A nanobody against an antibiotic biosynthesis monooxygenase: reading its edits one by one

The target is an antibiotic biosynthesis monooxygenase from Micromonosporaceae, and the sequence shown may be one domain of it. The binder is a nanobody, the single variable domain of a heavy-chain-only antibody.

Target: MAFIQIIEYQTDQPDAVQALADQMRSESEASGTAPRFTTLVRGKDRDKANSYVTIVEFPTYADAEASNDDPQVQAFAAAMQNLATAPPRFLNLDVIDRYPA

Starting nanobody: QVQLVESGGGLVQAGGSLRLSCAASGSTISSSNGGWYRQAPGKQRELVAAIKSGGRINYADSVKGRFTISRDNAKNTVYLQMNSLKPGDTAVYYCNLLDLDENPPRLYWGQGTQVTVSS

Modelled complex:
């Protein structure tokens, strides 16, 4: 069963957050490490100032749990503690329907 | 090539003090955001203290009044003075540096230094 995590965060340094996300991708590509997720989307909330959302999909919940143990993921999450203006909020979803398939 | 080298960790009795150093090369700390983080076994890495390029300082609540972050721009080094240490402060301590002069900005991490506080 596919699993989606939604990460809601607020920052007054969105360019730094984007740079960290790009850096993690570049380092993963250089090492030949495939990401555990199948899809990752980042958006800016149109209705709330300084508010952003990451939507990440994994093939299974077990893949998401394994991702939390990856040193690069842990380092990114730690750095976000200094860039986010409040602790991020998480929604953890089992995918029950998808359209289009 | 940017490198961060942590030092000053070790074994200390509760109530004791340690000073951690994070020496940077290949990047200038005065134009960077620096920070100290810690990770105990089985726990998430957490922010301990941060110092922004403009000098603004932030501490985790659990260390306020006991720990002091500082920097020496001439030595290109960020410090963490840890006083009144408790067994709960036992962790691997990491420094990081967000280099704002790079385009795009880039984050660097040290390899960590162990701090063990015995009762």
């Amino acid at each position: 069963m596919a699993f989606i995590q939604i990460i809601e965060y607020q920052t007054d340094q969105p360019d730094a957050v984007q740079a960290l996300a790009d850096q993690m991708r570049s380092e993963s590509e250089a090492s030949g490490t495939a990401p555990r997720f199948t899809t990752l989307v980042r958006g800016k909330d149109r209705d709330k100032a300084n508010s952003y959302v990451t939507i990440v999909e994994f093939p299974t919940y077990a893949d998401a749990e394994a991702s939390n143990d990856d040193p690069q993921v842990q380092a990114f999450a730690a750095a976000m503690q200094n860039l986010a203006t409040a602790p991020p909020r998480f929604l953890n979803l089992d995918v029950i329907d998808r359209y289009p398939a | 090539q940017v490198q961060l080298v942590e030092s000053g960790g070790g074994l200390v009795q509760a109530g004791g003090s340690l000073r951690l150093s994070c020496a940077a090369s290949g990047s200038t700390i005065s134009s960077s955001n620096g920070g100290w983080y810690r990770q105990a076994p089985g726990k998430q890495r957490e922010l301990v203290a941060a110092i922004k390029s403009g000098g603004r300082i932030n501490y985790a609540d659990s260390v306020k009044g006991r720990f002091t972050i500082s920097r020496d721009n001439a030595k290109n080094t960020v410090y963490l003075q840890m006083n009144s240490l408790k067994p709960g402060d036992t962790a691997v301590y990491y420094c990081n540096l967000l280099d704002l002069d790079e385009n795009p900005p880039r984050l660097y991490w040290g390899q960590g230094t162990q701090v063990t506080v015995s009762s």

Residues are numbered straight along each chain as shown, not by an antibody numbering scheme. Nothing here was measured in a laboratory: the structures and the effects on binding are all a model's predictions.

The site on the target is mostly helical. One helical stretch offers A16, A19, L20, Q23 and E27; another offers A75, A78, A79, Q81, N82 and L83. A loop beside them supplies D12 and Q13. The surface is therefore mixed, with small alanines and greasy leucines next to polar groups and two acids, D12 and E27.

The starting nanobody met this surface with its binding loops (the CDRs) and with part of its framework, the scaffold that holds them. In CDR3, P105 sat against the target's A19, L107 against L20, and R106 formed a salt bridge with E27. In CDR2, K52 hydrogen-bonded to Q13. From the framework, Y37, R45 and W109 lay against A78, while the backbones of R45 and L47 hydrogen-bonded to Q81. Each mutant below was made from the best design so far, and replaced it only if it was predicted to bind better.

The first mutant carried L107Y, in CDR3. It came out behind in the prediction, so the starting design was kept. L107 had rested its side chain on the target's L20, while its backbone hydrogen-bonded to Q23. With tyrosine there, the model could not settle on a reliable placement for the residue. A likely reason is size: a bulky aromatic ring may not fit where a leucine did.

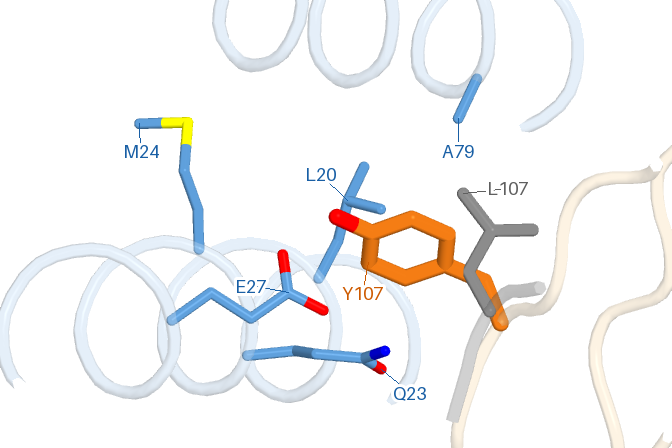
Close-up of L107Y near the target's L20, Q23 and E27, with the old side chain in gray, the new one in orange and the target's residues in blue. Each close-up shows one of several predicted models, with close polar atoms joined by dashes; the description keeps to bonds found in a majority of the models.

The next mutant paired I29V in CDR1 with K52R in CDR2. It came out ahead in the prediction and became the best design so far. Residue 29 had no lasting contact with the target before or after, whereas position 52 changed partners: K52 had hydrogen-bonded to Q13, and R52 formed a salt bridge with D12. Both side chains are positively charged, but arginine's broader charged group may have suited the acid better. The edits came together, so the gain cannot be assigned firmly to either.

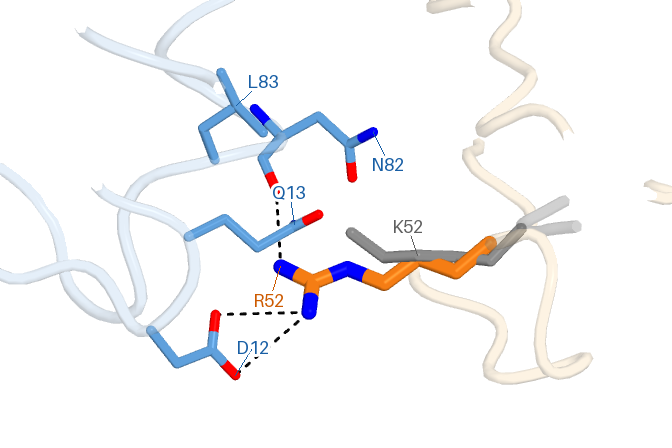
Close-up of K52R near the target's D12 and Q13.

The mutant after that combined N33W in CDR1 with R52L in CDR2. It came out far behind in the prediction, and the best design so far stayed as it was. Before the edits, N33 hydrogen-bonded to Q13 and R52 held its salt bridge with D12. Neither replacement was placed with any confidence. Leucine has no charge to offer D12, which probably hurt, though the much larger tryptophan arrived at the same time and could share the blame.

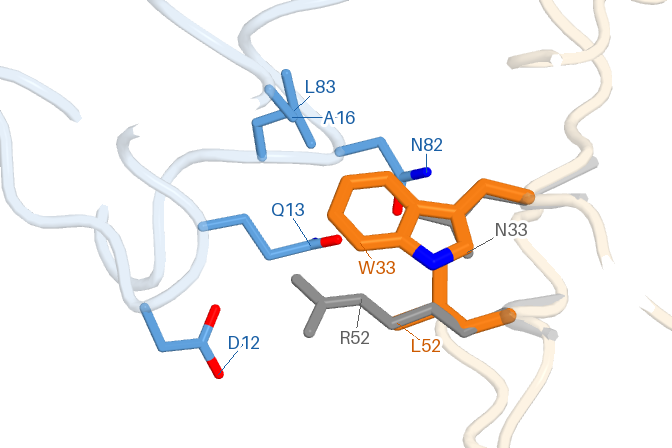
Close-up of N33W and R52L, laid onto the earlier design's pose, near the target's D12, Q13 and N82.

L100S and P105G, both in CDR3, came next. This mutant also came out far behind in the prediction and was not carried forward. L100 had no lasting contact to lose, but P105 had rested on the target's A19. Glycine has no side chain to put against that alanine, which is a plausible cause. The model found no trustworthy position for either new residue, and the pair was not separated.

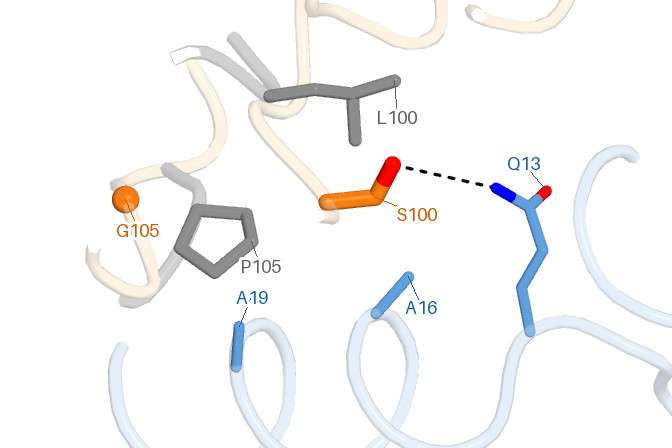
Close-up of P105G and L100S near the target's Q13, A16 and A19.

L98I, a single edit in CDR3, followed. It came out ahead in the prediction and became the best design so far. L98 had only grazed A16, L20 and L83; I98 made firmer contact with L20, N82 and L83. The two side chains are equally greasy and contain the same atoms, so the difference presumably lies in isoleucine's branched shape. Other contacts shifted too: N33 and the backbone of G34 gained hydrogen bonds to N82, R52 gained one to Q13, and Y37 lost its contact with A79.

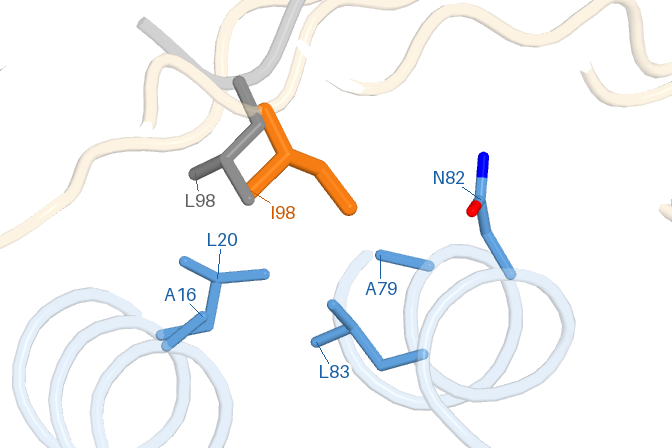
Close-up of L98I near the target's L20, N82 and L83.

The next mutant had N33M alone, in CDR1. It came out far behind in the prediction, leaving the best design so far in place. N33 had by then been hydrogen-bonding to both Q13 and N82 on the target. Methionine's side chain is largely nonpolar and a poor substitute for asparagine's amide in such bonds, which probably explains much of the loss. The model offered no dependable placement for M33.

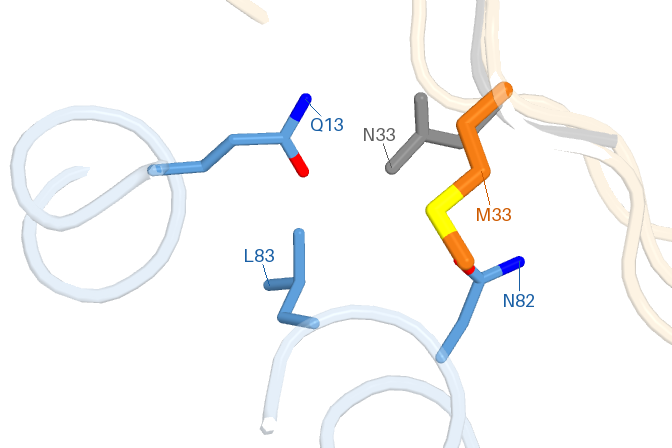
Close-up of N33M, laid onto the earlier design's pose, near the target's Q13 and N82.

N103K, in CDR3, was another single edit. It came out level with the best design so far in the prediction, and was not carried forward. Neither N103 nor K103 made a lasting contact with the target, so there was little at the position itself to gain or lose. The one listed change was elsewhere: L100 lost its contact with Q13, apparently at little cost.

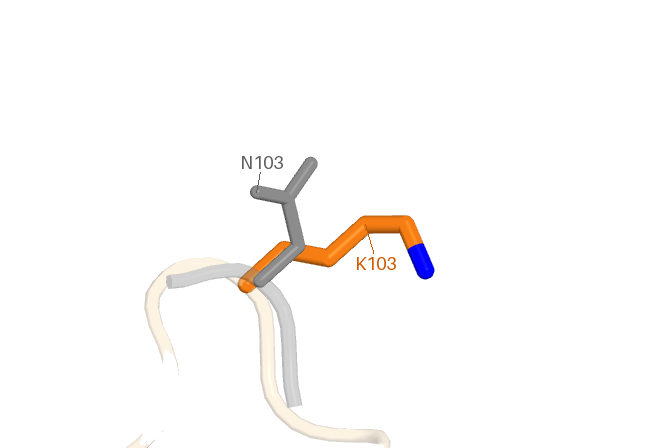
Close-up of N103K, with no target residue close enough to be drawn.

The following mutant joined S31T to N33M, both in CDR1. It came out far behind in the prediction, and the best design so far was kept. S31 had no lasting contact with the target, while N33 was still bonded to Q13 and N82. Since N33M had done just as badly by itself, the same loss of a polar amide is a sufficient explanation. What S31T contributed cannot be told, because neither new residue was confidently placed.

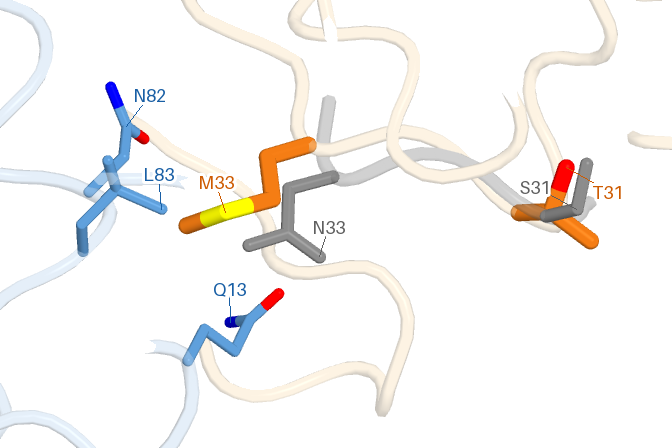
Close-up of N33M and S31T near the target's Q13 and N82.

Then came G34N in CDR1 with R52G in CDR2. This mutant came out far behind in the prediction and was dropped. G34 had hydrogen-bonded to N82 through its backbone. R52 had been busier, with its salt bridge to D12 and hydrogen bonds to Q13 and to the backbone of N82. Glycine cannot supply any of those side-chain contacts, so R52G is a likely contributor. The effect of G34N remains unknown, as the edits were not tested apart and the model could place neither residue reliably.

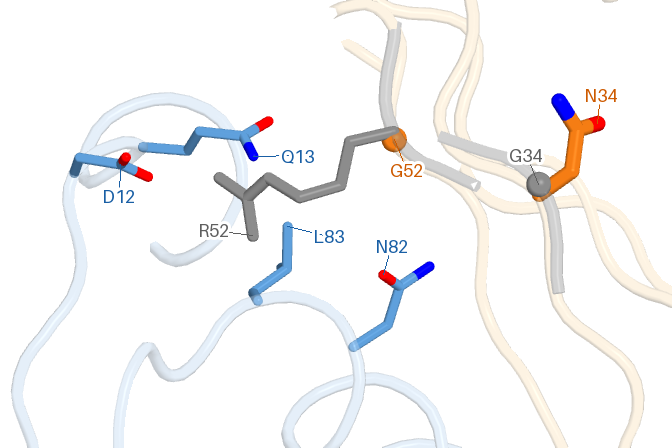
Close-up of R52G and G34N near the target's D12, Q13 and N82.

N33L in CDR1 and N96L in CDR3 were introduced together. The mutant came out far behind in the prediction, so the best design so far did not change. N33 had its hydrogen bonds to Q13 and N82, whereas N96 had only a marginal contact with A79. Leucine cannot make side-chain hydrogen bonds, and its loss of polarity at position 33 may be the larger problem. That is only an inference, since N96L was present too and neither leucine was given a firm position.

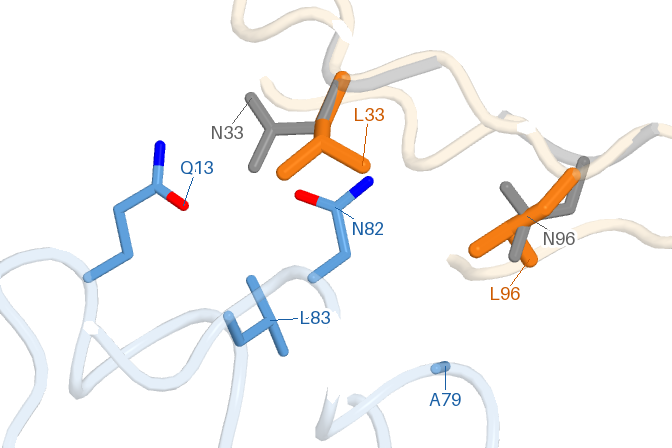
Close-up of N33L and N96L, laid onto the earlier design's pose, near the target's Q13, A79 and N82.

A related mutant kept N96L but had N33Y in CDR1. It too came out far behind in the prediction, and nothing was carried forward. The contacts at stake were the same: N33 with Q13 and N82, and N96 lightly with A79. Tyrosine can hydrogen-bond, unlike leucine, but it is much bulkier than asparagine and may not have fitted. N96L was again part of the change, and the model was unsure where either new side chain belonged.

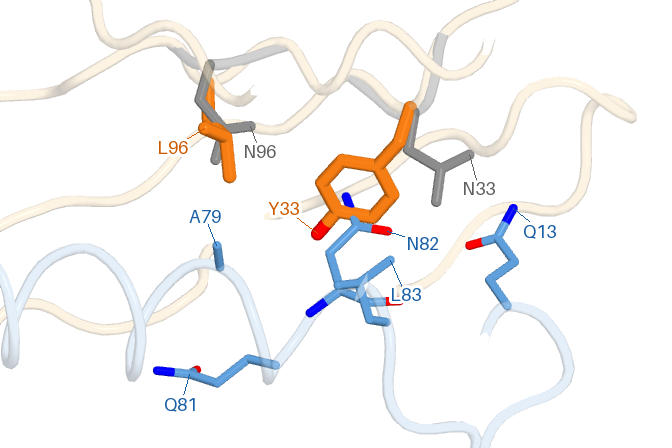
Close-up of N33Y and N96L, laid onto the earlier design's pose, near the target's Q13, A79 and N82.

S53P and R56K, both in CDR2, came next. This mutant came out ahead in the prediction and became the best design so far. The contacts do not explain why. S53 had only brushed Q13 and R56 had only brushed T85, and the replacements made no lasting contact at all. Elsewhere, N33 lost its hydrogen bond to N82, though not the one to Q13, and L100 lost its contact with Q13. Nor can the two edits be told apart.

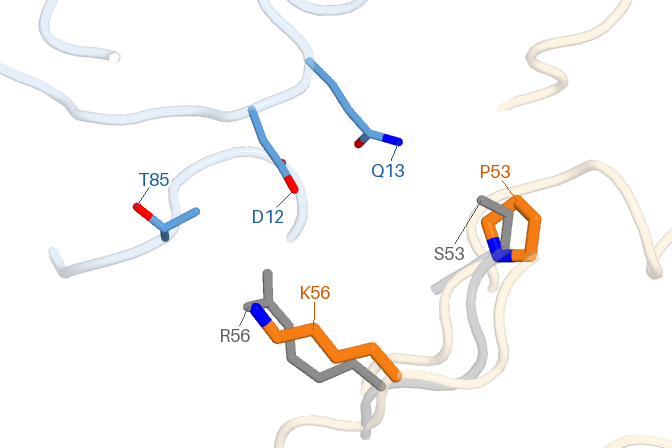
Close-up of R56K and S53P near the target's D12, Q13 and T85.

The next mutant combined N33T in CDR1 with R52I in CDR2. It came out far behind in the prediction, and the best design so far was retained. N33 was hydrogen-bonding to Q13. R52 had its salt bridge with D12, lay against Q13 as well as hydrogen-bonding to it, and reached the backbone of N82. Isoleucine has neither charge nor hydrogen-bonding groups in its side chain, so losing R52 probably mattered. Threonine's share is unclear, with no reliable placement for either residue.

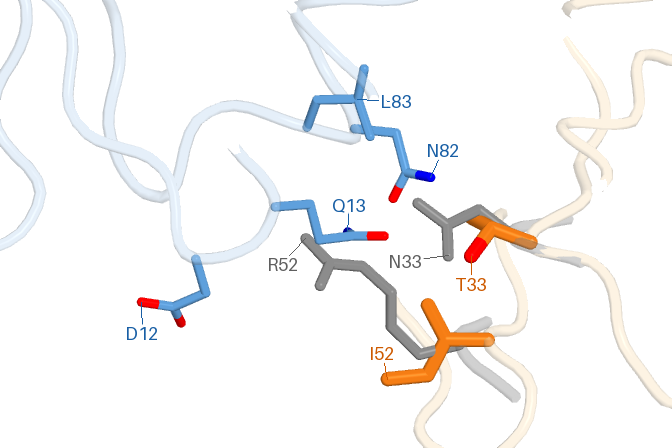
Close-up of R52I and N33T near the target's D12, Q13 and N82.

N33Q in CDR1 was then paired with R106T in CDR3. The mutant came out far behind in the prediction and was not kept. N33 had its bond to Q13, while R106 rested on Q23 and formed a salt bridge with E27. Threonine is uncharged and much shorter than arginine, so it could not replace that salt bridge, a probable source of trouble. Glutamine keeps asparagine's amide on a longer side chain, but its own effect was not isolated, and the model trusted neither placement.

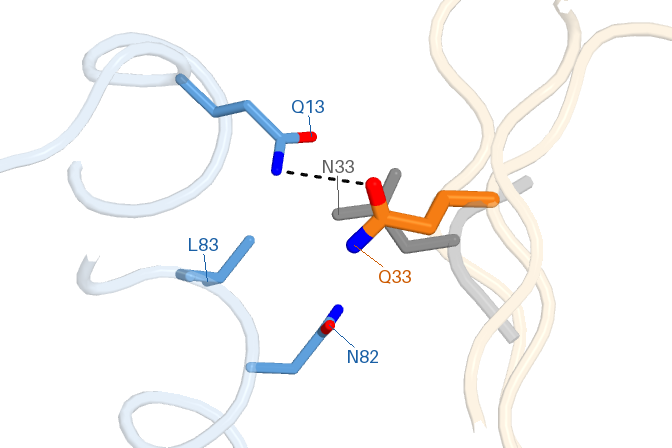
Close-up of N33Q near the target's Q13, N82 and L83.

G35Q in CDR1 and L107F in CDR3 made up the next mutant. It came out far behind in the prediction, and the best design so far stood. G35 had touched N82 only lightly. L107 had rested on L20 and A79, with its backbone hydrogen-bonded to Q23. Phenylalanine, like the tyrosine seen earlier at this position, is a larger aromatic group that may not fit. G35Q also added bulk close to the target, so the cause remains shared, and neither residue was confidently positioned.

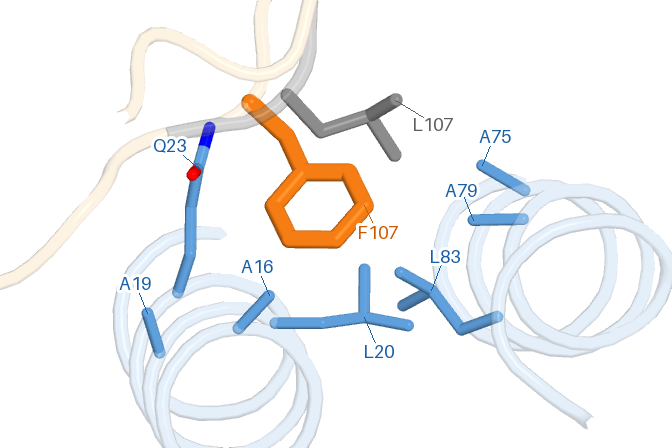
Close-up of L107F near the target's L20, Q23 and A79.

The following mutant had R52L in CDR2 and R106Q in CDR3. It came out far behind in the prediction, with no change to the best design so far. Here both arginines that formed salt bridges were replaced at once, R52 facing D12 and R106 facing E27. Leucine and glutamine are uncharged, so neither acid kept its partner, which fits the size of the drop. How much each edit cost cannot be separated, and the model had no firm position for either.

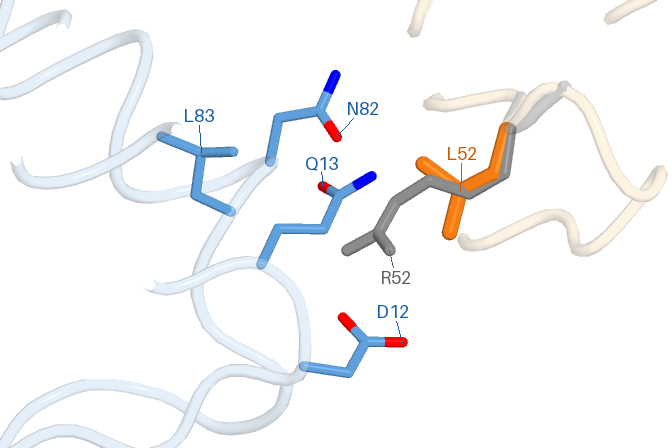
Close-up of R52L, laid onto the earlier design's pose, near the target's D12, Q13 and N82.

N33Q returned in the next mutant, now with P104K in CDR3. It came out behind in the prediction, though not by the wide margin seen with R106T, and was not carried forward. This time the model did place the glutamine, which hydrogen-bonded to both Q13 and N82. P104 had only skimmed A19, and K104 made no lasting contact. L47 gained a contact with N82, but R52 lost its packing against Q13 and its hydrogen bond to the backbone of N82. Those losses at R52 may outweigh the gains, whichever edit caused them.

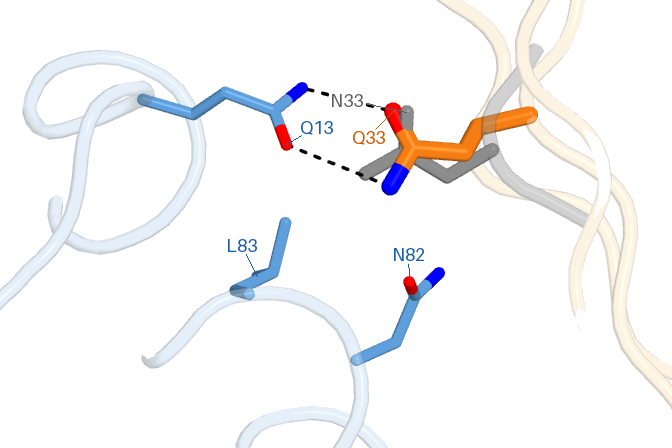
Close-up of N33Q near the target's Q13, N82 and L83.

P105N, in CDR3, stood alone. It came out far behind in the prediction, and the best design so far was unchanged. P105 had been resting on both A16 and A19. Asparagine is polar, and its amide is probably a poor match for those small nonpolar alanines. Because this was the only edit, the predicted loss belongs to it, even though N105 itself was not placed reliably.

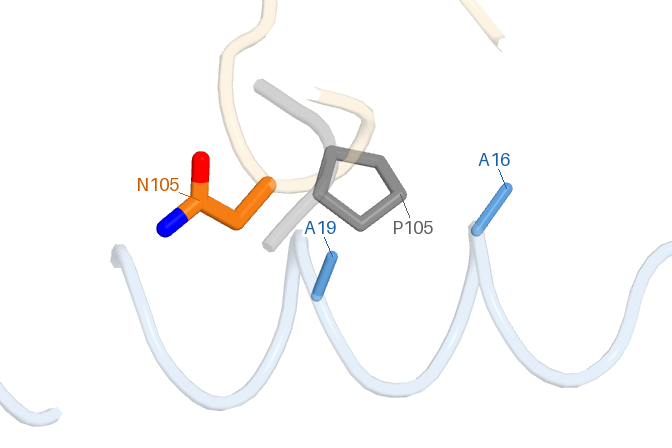
Close-up of P105N near the target's A16 and A19.

Another mutant changed the same proline, with P105E in CDR3 alongside G35K in CDR1. It came out far behind in the prediction and was set aside. P105 had the same contacts with A16 and A19, and G35 its light touch on N82. A charged glutamate is likely to suit the alanines poorly. G35K placed a long, charged side chain where there had been none, so it may have added to the loss. The model could not position either residue with confidence.

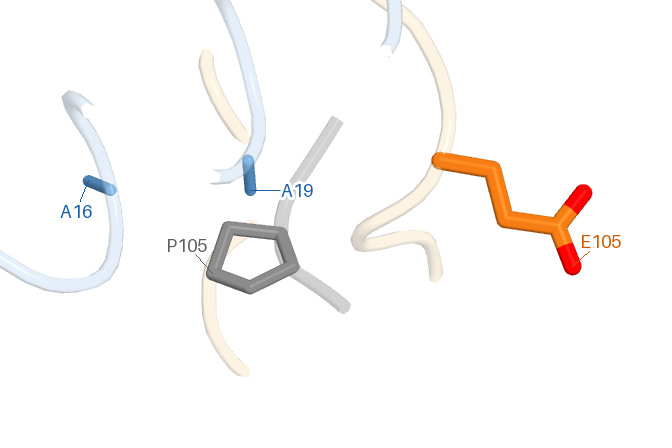
Close-up of P105E, laid onto the earlier design's pose, near the target's A16 and A19.

The best design overall was therefore the mutant that added S53P and R56K. It differs from the starting nanobody by I29V, K52R, L98I, S53P and R56K, and it came out far ahead of that start in the prediction.

Best design: QVQLVESGGGLVQAGGSLRLSCAASGSTVSSSNGGWYRQAPGKQRELVAAIRPGGKINYADSVKGRFTISRDNAKNTVYLQMNSLKPGDTAVYYCNLIDLDENPPRLYWGQGTQVTVSS

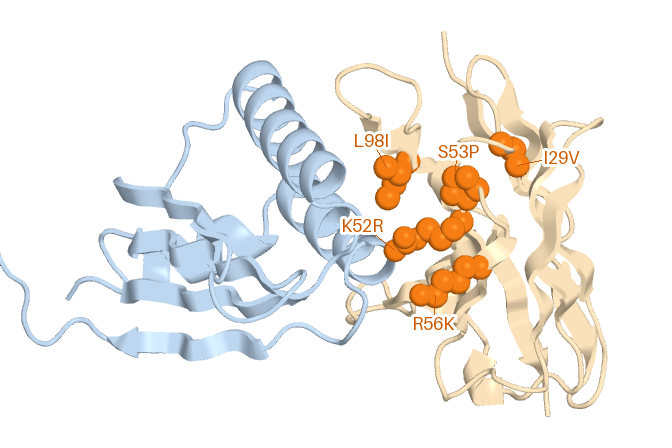
The whole final complex, with the target in pale blue, the binder in pale orange and the side chains that differ from the start as orange spheres.

Taken together, the predictions favor a binder that matches this target's mixed surface patch by patch. At position 52 they favor arginine, which can pair with the acidic D12 and also reach Q13 and N82. Every uncharged replacement there came out far behind, though always alongside another edit. R106 plays a similar part opposite E27, and its uncharged replacements fared badly too, again never alone.

Position 33 appears to want asparagine itself, a compact polar residue beside Q13. Methionine alone was costly, and no other replacement came out ahead, including glutamine, which kept the hydrogen bonds. Polarity there seems useful but not sufficient. The neighboring glycines, G34 and G35, are probably best left small, although their edits were never isolated.

Against the helices, the predictions favor compact, greasy side chains: I98 on L20 and L83, L107 on L20 and A79, and P105 on A16 and A19. They speak against an aromatic ring at 107, and against polar, charged or missing side chains at 105. The framework contacts of Y37, R45, L47 and W109 with the A75 to Q81 stretch persisted into the best design, but were never edited, so their importance is untested. Finally, S53P with R56K is a reminder that a predicted gain can come without any new contact to explain it.